Biochemist: What surface does the binder cover? It is an antibody Fv against a nucleotidyltransferase domain from Coriobacteriia.

The target: MNHLRLIDILDSNLELFSQFDHVYLFGSALSASGLSAGSDIDLLLLYSKYSDQLVSGCEQISQKLGNETGRVVDLTVLGIDEERHVGFLDRISPHYRKIK

The starting design: VH: DVKLVESGGGLVKPGGSLKLSCAASGFEFALARMSWVRQTPEKRLEWVAIINIVTSNIYYSDSVKGRFTISRDNAKNTLYLQMSSLKSEDTAMYYCTRLLNATRKGVYLDYWGQGTSVTVSS VL: DIQMTQSPASLSASVGETVTITCRASGNIEKSLAWYQQKQGKSPQLLVYNTDKLADGVPSRFSGSGSGTQYSLKINSLQPEDFGSYYCQHSASYKLTFGGGTKLEIK

Predicted complex (target, then binder):
């Protein structure tokens, strides 16, 4: 899949992320060679407060983007404070792109 | 405090079935990725299965694929492992584990339960 | 598939000594490696992830290093509570591979 096409799909589906405060694309989708066949789409989703709607939001994101891309969507979900503690973005820097 | 408590192990004959449970507390279970890992009598560690937040994202080791089913019940904060067509080589201590969310390339297991023992023997 | 070869299989050392345990991968694992400690009669516990990051609560006398195919866990100034078994683990694409383990005995 073309890197630019993936970004277009994500930007066209921003409503899917309404339950989350921040969304980041990372992993092989951002490699110099782009997405290879069979590669997953890796998303980091940050939230401020837990709710059951986060889980249903994850199911909707996975289903919709999976259908549009033909790929497995691998979701990592962290609370904002949890992400600061573990330093996820620092470890993958600069190889991520903020979608939301 | 994170707690993972496995149960349901026991003695079973080859070809039999057994369902393991793992009660979780101290974290938002529904947003955690979870795994089963087993330790053989020879003390080797072997990965069994991973379940992601979305229940369609499930991964199995080749040694158990088609025989074992990992599942979760978020309302009960419980992880399951349904084992079928059991073989003597499935004899092990089975650990419930939580995936650390701190990685772009690797899966690391930051909390482990105390384990439940499964013995497959005639 | 990547195979992990861990050495030595067993090791004896005195309290206060420094020891190093090694793990070799059959191919480049790009620092995707963890170390676990298993004390006798207990479950494994995460010590180090991503080659050199200490898990929460792990004493600074533990350190990990390595790149490519060769990785090490170093334990400075051994304490009595450090004896037990140590395992390296690699993962890629949700497949996990453990090393065979190193049994550390305190003299």
């Amino acid at each position: 899949m073309n890197h630019l096409r993936l970004i277009d799909i994500l930007d066209s589906n921003l409503e899917l992320f309404s339950q989350f405060d921040h969304v980041y694309l990372f992993g092989s989708a951002l490699s110099a060679s782009g997405l290879s066949a069979g590669s997953d789409i890796d998303l980091l989703l940050l939230y401020s407060k837990y709710s059951d709607q986060l889980v249903s939001g994850c199911e909707q994101i996975s289903q919709k983007l999976g259908n549009e891309t033909g790929r497995v969507v691998d979701l990592t979900v962290l609370g904002i404070d949890e992400e600061r503690h573990v330093g996820f973005l620092d470890r993958i820097s600069p190889h991520y792109r903020k979608i939301k | 405090d994170v707690k993972l408590v496995e149960s349901g192990g026991g003695l079973v004959k080859p070809g039999g079935s057994l369902k393991l449970s793992c009660a979780a507390s101290g974290f938002e279970f529904a947003l955690a990725r979870m795994s089963w890992v087993r330790q053989t009598p020879e003390k080797r560690l072997e990965w069994v299965a991973i379940i992601n937040i979305v229940t369609s994202n499930i991964y199995y080791s080749d040694s158990v694929k088609g025989r074992f089913t990992i599942s979760r019940d978020n309302a009960k904060n419980t992880l399951y492992l349904q084992m079928s067509s059991l073989k003597s080589e499935d004899t092990a201590m089975y650990y419930c584990t939580r995936l650390l969310n701190a990685t772009r390339k690797g899966v690391y297991l930051d909390y482990w339960g105390q384990g439940t023992s499964v013995t497959v023997s005639s | 598939d990547i195979q992990m070869t861990q050495s030595p299989a067993s090791l004896s050392a005195s309290v206060g000594e420094t020891v190093t345990i090694t793990c070799r991968a059959s191919g480049n694992i790009e620092k995707s490696l963890a170390w676990y400690q298993q004390k006798q009669g207990k479950s494994p516990q995460l010590l180090v992830y991503n080659t050199d990051k200490l898990a929460d609560g792990v004493p600074s006398r533990f350190s990990g290093s390595g790149s490519g195919t060769q990785y090490s866990l170093k334990i400075n100034s051994l304490q009595p509570e450090d004896f037990g078994s140590y395992y390296c683990q690699h993962s890629a694409s949700y497949k996990l591979t453990f090393g065979g383990g190193t049994k550390l005995e305190i003299k």

Structural biologist: It lies across strands, neighbouring helices and loops, with both hydrophobic and charged side chains. Structures and outcomes here are all computed, with no experimental confirmation. Numbering is sequential along each chain, and residues not called heavy-chain or light-chain are the target's. Each trial alters the parent, the best design so far.

Biochemist: Heavy-chain Ala30 grazes Tyr50 and Val55, and heavy-chain Asn101 rests against Leu78. Would swapping Ala30 to Thr and Asn101 to Lys strengthen the predicted grip?

Structural biologist: No, it weakens, and no reliable pose emerges. A charge beside hydrophobic Leu78 may be unwelcome, though either swap could be responsible.

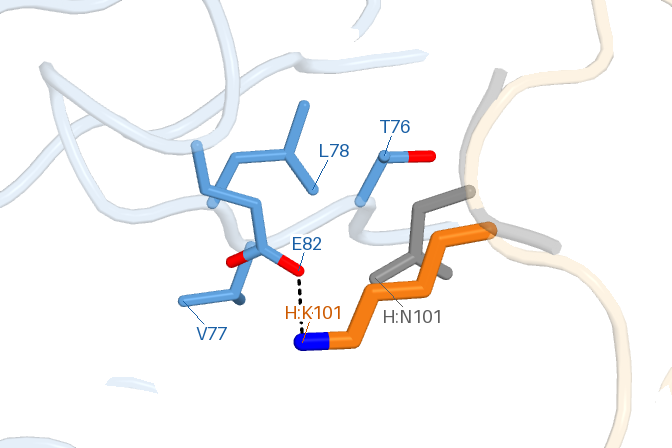
Heavy-chain Asn101 to Lys near Thr76, Val77 and Leu78, with the old side chain gray, the new orange and target residues blue. Here and below, any dashes link polar atoms that lie close in one sampled model; some don't hold up in repeat predictions, and the text doesn't count them.

Biochemist: Heavy-chain Asn57 hydrogen-bonds to the Val73 backbone, and heavy-chain Arg104 contacts Phe26 and Ile92. With Asn57 to Ser and Arg104 to Tyr, is predicted binding up, down or flat?

Structural biologist: Flat. The serine loses that bond, while the tyrosine keeps both neighbours and adds Gly27. Loss and gain may cancel.

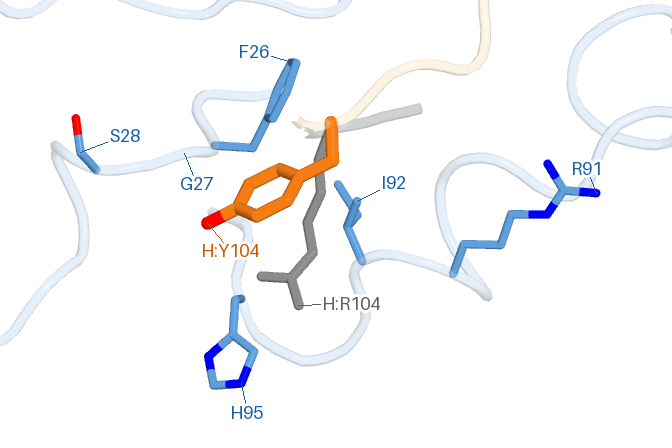
Heavy-chain Arg104 to Tyr near Phe26, Gly27 and Ile92.

Biochemist: Heavy-chain Leu31 nestles among Tyr47, Tyr50, Leu54 and Val77, while heavy-chain Tyr59 brushes Asp40 and Val72. Do Leu31 to Gln and Tyr59 to Leu make the modelled binder less sticky?

Structural biologist: Yes, much less, with no dependable pose. A polar amide probably suits that hydrophobic patch poorly, but the other swap may contribute.

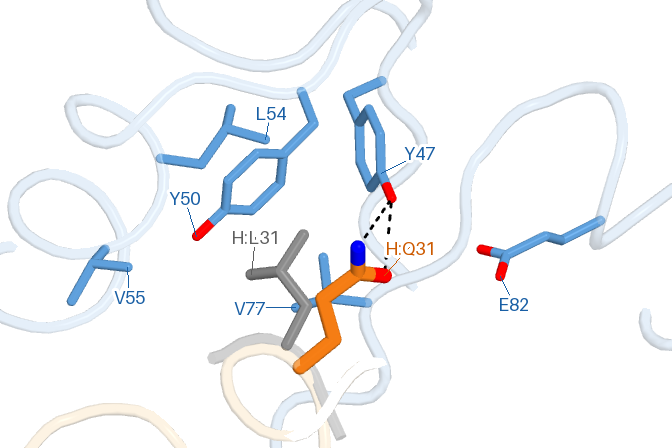
Heavy-chain Leu31 to Gln among Tyr47, Tyr50, Leu54 and Val77.

Biochemist: Light-chain Tyr49, in the framework, skims Arg91, and light-chain Asp56 hydrogen-bonds to His85. Would Tyr49 to Lys and Asp56 to Trp tighten the computed hold?

Structural biologist: No, it weakens sharply, and the pose is uncertain. Lysine could repel Arg91, and tryptophan cannot accept a hydrogen bond as aspartate does.

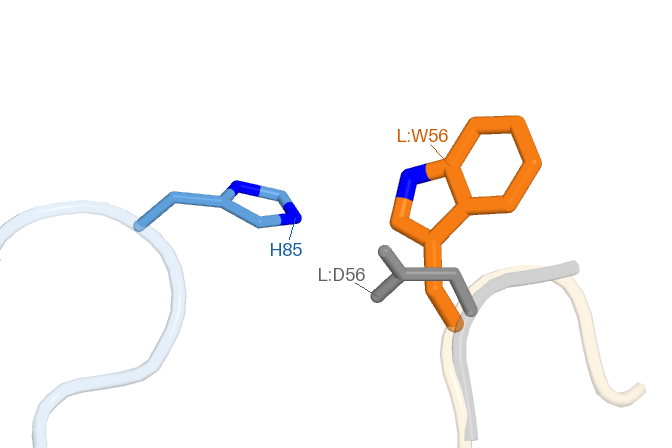
Light-chain Asp56 to Trp beside His85, with the variant laid onto the parent's pose.

Biochemist: Heavy-chain Arg33 only glances off Asp74 and Thr76, as heavy-chain Thr103 does off Phe88. After Arg33 to Asn and Thr103 to Tyr, does predicted binding rise, fall or hold?

Structural biologist: It roughly holds. The asparagine makes no lasting contact, and the tyrosine leans on Arg91. That packing may offset the hydrogen bonds lost from heavy-chain Asn52 to Asp74 and heavy-chain Asn57 to Val73.

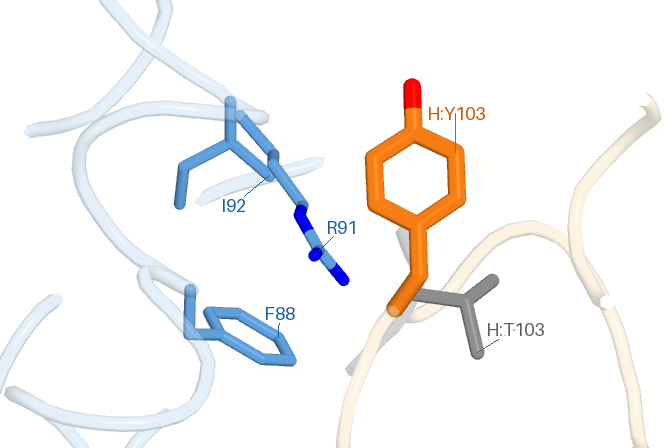
Heavy-chain Thr103 to Tyr near Phe88, Arg91 and Ile92.

Biochemist: Heavy-chain Val54 sits against helical Cys58, Glu59 and Ser62, and heavy-chain Thr55 just reaches Glu59. Is the binder expected to be less sticky with Val54 to Leu and Thr55 to Ser?

Structural biologist: Yes, far less, and it cannot be placed with confidence. Both swaps remove a beta branch, which may shape this loop against the helix.

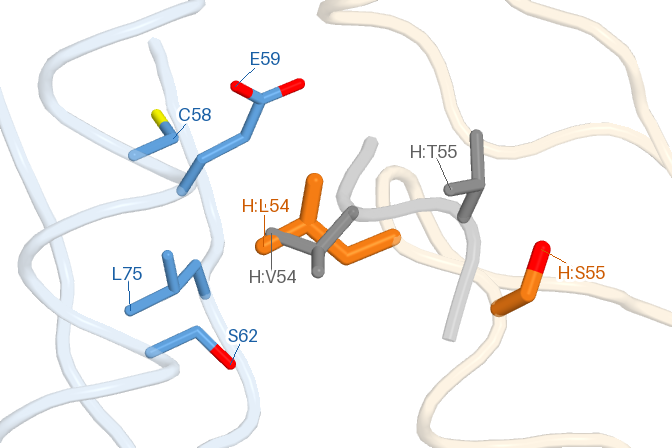
Heavy-chain Val54 to Leu and Thr55 to Ser near Cys58, Glu59 and Ser62.

Biochemist: Heavy-chain Glu28 lies against Tyr50, and heavy-chain Asn57 bonds to the Val73 backbone. Would Glu28 to Arg and Asn57 to Gln strengthen the predicted grip?

Structural biologist: Yes, greatly, and this becomes the parent. The arginine still meets Tyr50. The longer glutamine keeps the Val73 bond, hydrogen-bonds to Ser62 and touches Val72. Heavy-chain Arg33 now forms a salt bridge with Asp74 and hydrogen bonds with Thr76 and the Leu75 backbone. This polar network plausibly outweighs packing lost at Leu54, Val77 and Phe26, though neither swap can claim sole credit.

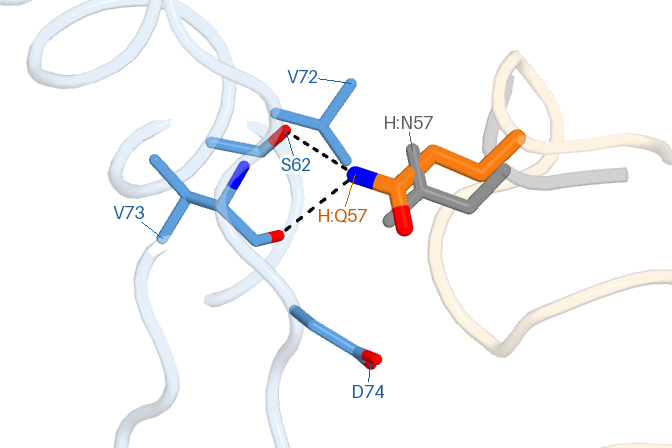
Heavy-chain Asn57 to Gln near Ser62, Val72 and Val73.

Biochemist: Light-chain Tyr49 now hydrogen-bonds to Arg91, and light-chain Tyr94 bonds to and lies against Asp74. With Tyr49 to Lys and Tyr94 to Asp, is computed binding up, down or flat?

Structural biologist: Far down. Neither replacement holds a contact, and heavy-chain Arg33 lets go of Leu75 and Thr76. Each swap puts a charge near a like charge, so repulsion is plausible.

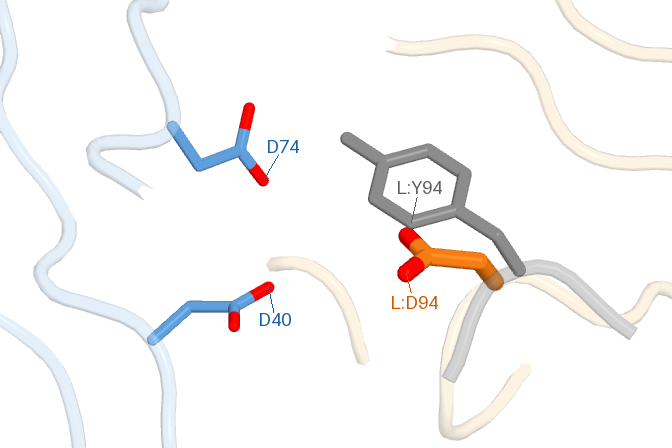
Light-chain Tyr94 to Asp near Asp40 and Asp74.

Biochemist: Heavy-chain Arg28 rests on Tyr50, and light-chain Tyr49 bonds to Arg91. Do Arg28 to Gly and Tyr49 to His lower the predicted stickiness?

Structural biologist: Yes, by a lot. Glycine leaves Tyr50, and the shorter histidine scarcely reaches Arg91. Heavy-chain Leu31 gains packing on Leu54 and Val55, apparently too little to compensate.

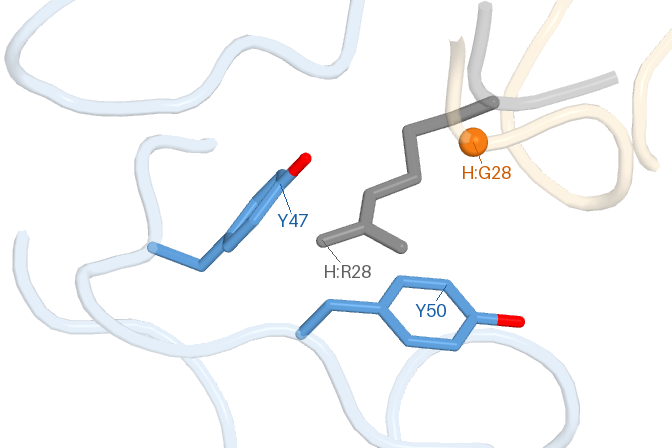
Heavy-chain Arg28 to Gly near Tyr47 and Tyr50.

Biochemist: Heavy-chain Leu31 contacts Tyr47, Tyr50 and Val77, while heavy-chain Arg33 engages Asp74, Leu75 and Thr76. Would Leu31 to Ala and Arg33 to Phe firm up the modelled grip?

Structural biologist: No, it weakens severely, leaving no trustworthy pose. Alanine probably underfills the hydrophobic patch, and phenylalanine offers the strand neither charge nor side-chain hydrogen bonds.

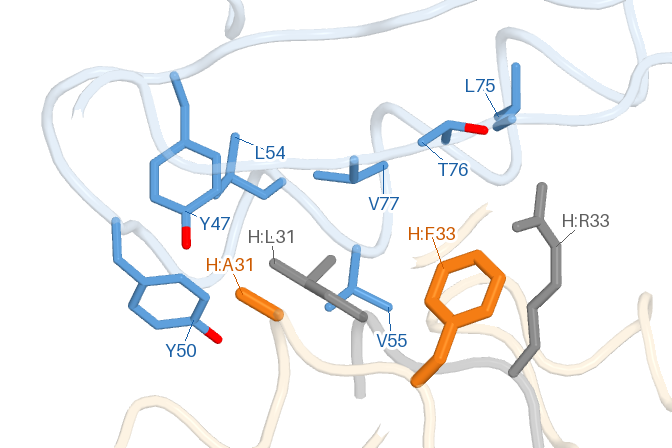
Heavy-chain Leu31 to Ala and Arg33 to Phe near Tyr47, Tyr50, Leu75, Thr76 and Val77.

Biochemist: Heavy-chain Val54 meets Cys58 and Ser62, and heavy-chain Thr103 grazes Phe88. Which way does predicted binding go after Val54 to Ala and Thr103 to Pro?

Structural biologist: Down. The proline fits against Phe88, Arg91 and Ile92, but the alanine contacts Glu59 instead, and heavy-chain Arg33 loses Leu75 and Thr76. Since the leucine variant also fell, valine's shape may matter here.

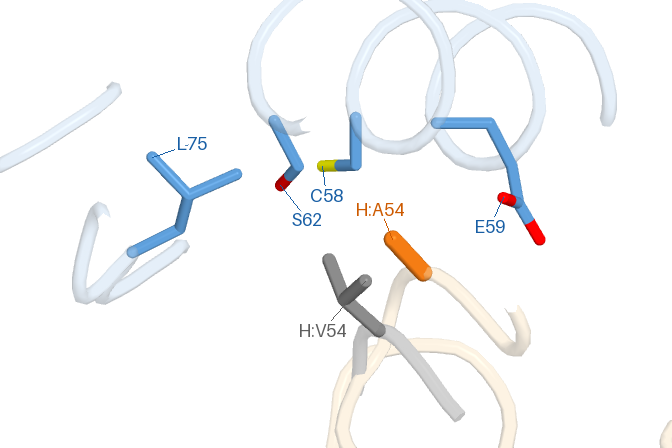
Heavy-chain Val54 to Ala near Cys58, Glu59 and Ser62.

Biochemist: Heavy-chain Ala30 brushes Tyr50 and Val55, and light-chain Tyr94 holds Asp74. Would Ala30 to Tyr and Tyr94 to Asp leave the modelled binder less sticky?

Structural biologist: Yes, much less, with no credible pose. The ring may crowd a spot where threonine also accompanied a decline, but aspartate facing Asp74 could explain it alone.

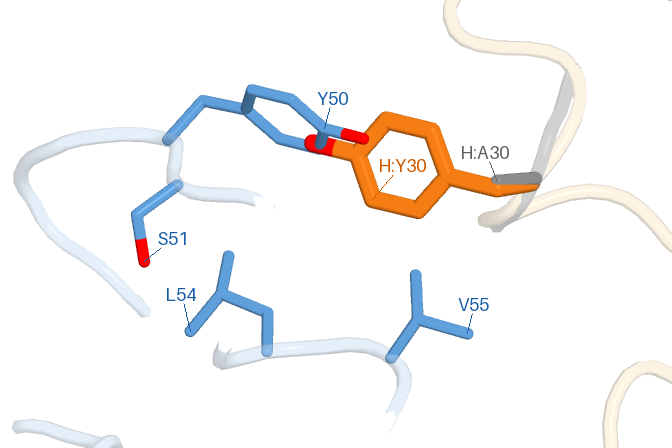
Heavy-chain Ala30 to Tyr near Tyr50 and Val55, with the variant laid onto the parent's pose.

Biochemist: Light-chain Tyr49 and Tyr94 hydrogen-bond to Arg91 and Asp74 respectively. Would Tyr49 to Phe and Tyr94 to Gln strengthen the expected grip?

Structural biologist: No, it weakens. Phenylalanine lies against Arg91 without bonding, glutamine turns to Asp40, and heavy-chain Arg33 again releases Leu75 and Thr76. The tyrosine hydroxyls may help position the whole interface.

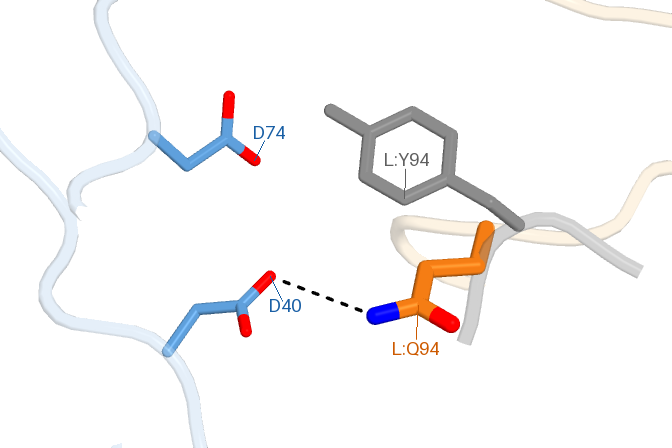
Light-chain Tyr94 to Gln near Asp40 and Asp74.

Biochemist: Heavy-chain Gln57 spans Ser62, Val72 and Val73, whereas heavy-chain Lys105 has no stable partner. With Gln57 to Lys and Lys105 to Asn, is predicted binding up, down or flat?

Structural biologist: Steeply down. The new lysine keeps Val72 and forms a salt bridge with Asp40, but drops the Ser62 and Val73 bonds. The asparagine finds no partner either. The amide, able to both donate and accept hydrogen bonds, probably fits better than a charge.

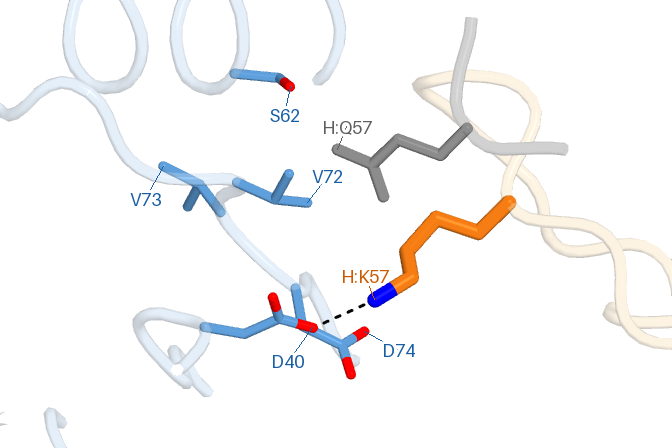
Heavy-chain Gln57 to Lys near Asp40, Ser62, Val72 and Val73.

Biochemist: Heavy-chain Arg33 bonds with Asp74, Leu75 and Thr76, and heavy-chain Asn101 now only skims Thr76, Val77, Leu78 and Phe88. Do Arg33 to Lys and Asn101 to Pro reduce the computed stickiness?

Structural biologist: No, it increases, giving a new parent. Lysine keeps the Asp74 salt bridge and Leu75 backbone bond, though not Thr76. Proline settles against Leu78 and Phe88, and light-chain Tyr49 adds packing on Arg91. A rigid, nonpolar ring plausibly suits that hydrophobic spot, although the swaps are not separated.

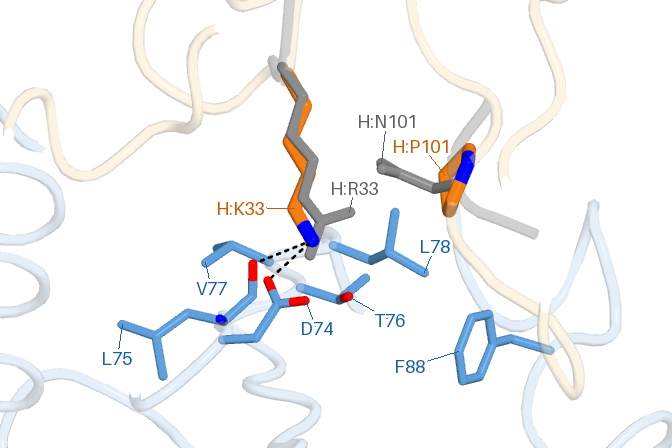
Heavy-chain Arg33 to Lys and Asn101 to Pro near Asp74, Leu75, Leu78 and Phe88.

Biochemist: Heavy-chain Thr55 lightly touches Glu59, and light-chain Tyr49 both bonds to and lies against Arg91. Would Thr55 to Ser and Tyr49 to Phe strengthen the predicted hold?

Structural biologist: No, it weakens greatly. Serine loses touch, and phenylalanine hardly meets Arg91. Heavy-chain Ile53 also leaves Leu75, and heavy-chain Gln57 releases Ser62. The missing methyl may unsettle that loop, while the missing hydroxyl removes a bond.

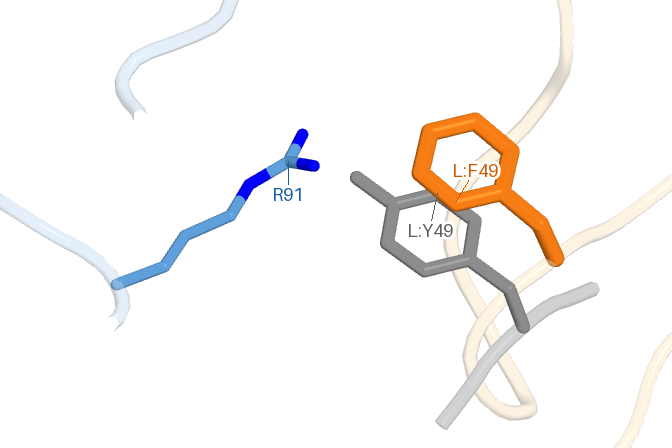
Light-chain Tyr49 to Phe beside Arg91.

Biochemist: Which design comes out best?

Structural biologist: The one carrying heavy-chain Glu28 to Arg, Arg33 to Lys, Asn57 to Gln and Asn101 to Pro. It is predicted to bind far better than the start, with a confidently modelled interface.

Its sequence: VH: DVKLVESGGGLVKPGGSLKLSCAASGFRFALAKMSWVRQTPEKRLEWVAIINIVTSQIYYSDSVKGRFTISRDNAKNTLYLQMSSLKSEDTAMYYCTRLLPATRKGVYLDYWGQGTSVTVSS VL: DIQMTQSPASLSASVGETVTITCRASGNIEKSLAWYQQKQGKSPQLLVYNTDKLADGVPSRFSGSGSGTQYSLKINSLQPEDFGSYYCQHSASYKLTFGGGTKLEIK

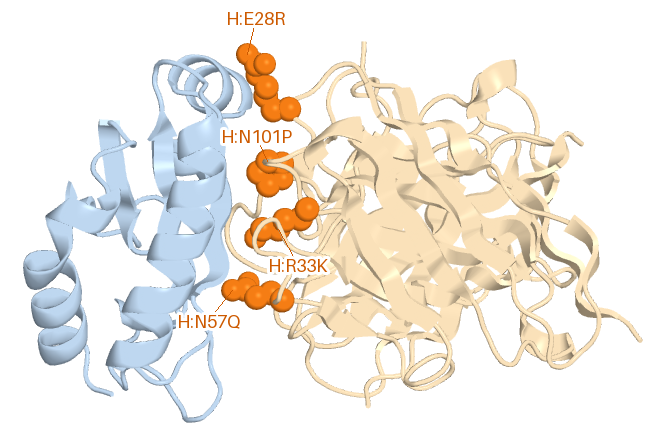
The whole final complex, target pale blue and binder pale orange, with side chains that differ from the start as orange spheres.

Biochemist: So what does this target want?

Structural biologist: The predictions favor polar partners along the Val73 to Leu75 strand: a positive side chain at heavy-chain 33, amides at heavy-chain 52 and 57, and tyrosine at light-chain 94. Around these they favor nonpolar packing, with heavy-chain Leu31 on Tyr47, Tyr50 and Val77, heavy-chain Ile53 and Val54 on Cys58, and heavy-chain Pro101 on Leu78 and Phe88. Heavy-chain Arg28 covers Tyr50, and light-chain Tyr49 holds Arg91.

They disfavor like charges facing Asp74 or Arg91, replacing either of those light-chain tyrosines, lysine at heavy-chain 57 or 101, and serine at heavy-chain 55. Enlarging heavy-chain Ala30, resizing heavy-chain Val54, and making heavy-chain Leu31 smaller or polar also look costly. Because every swap has a companion, these preferences remain inferences.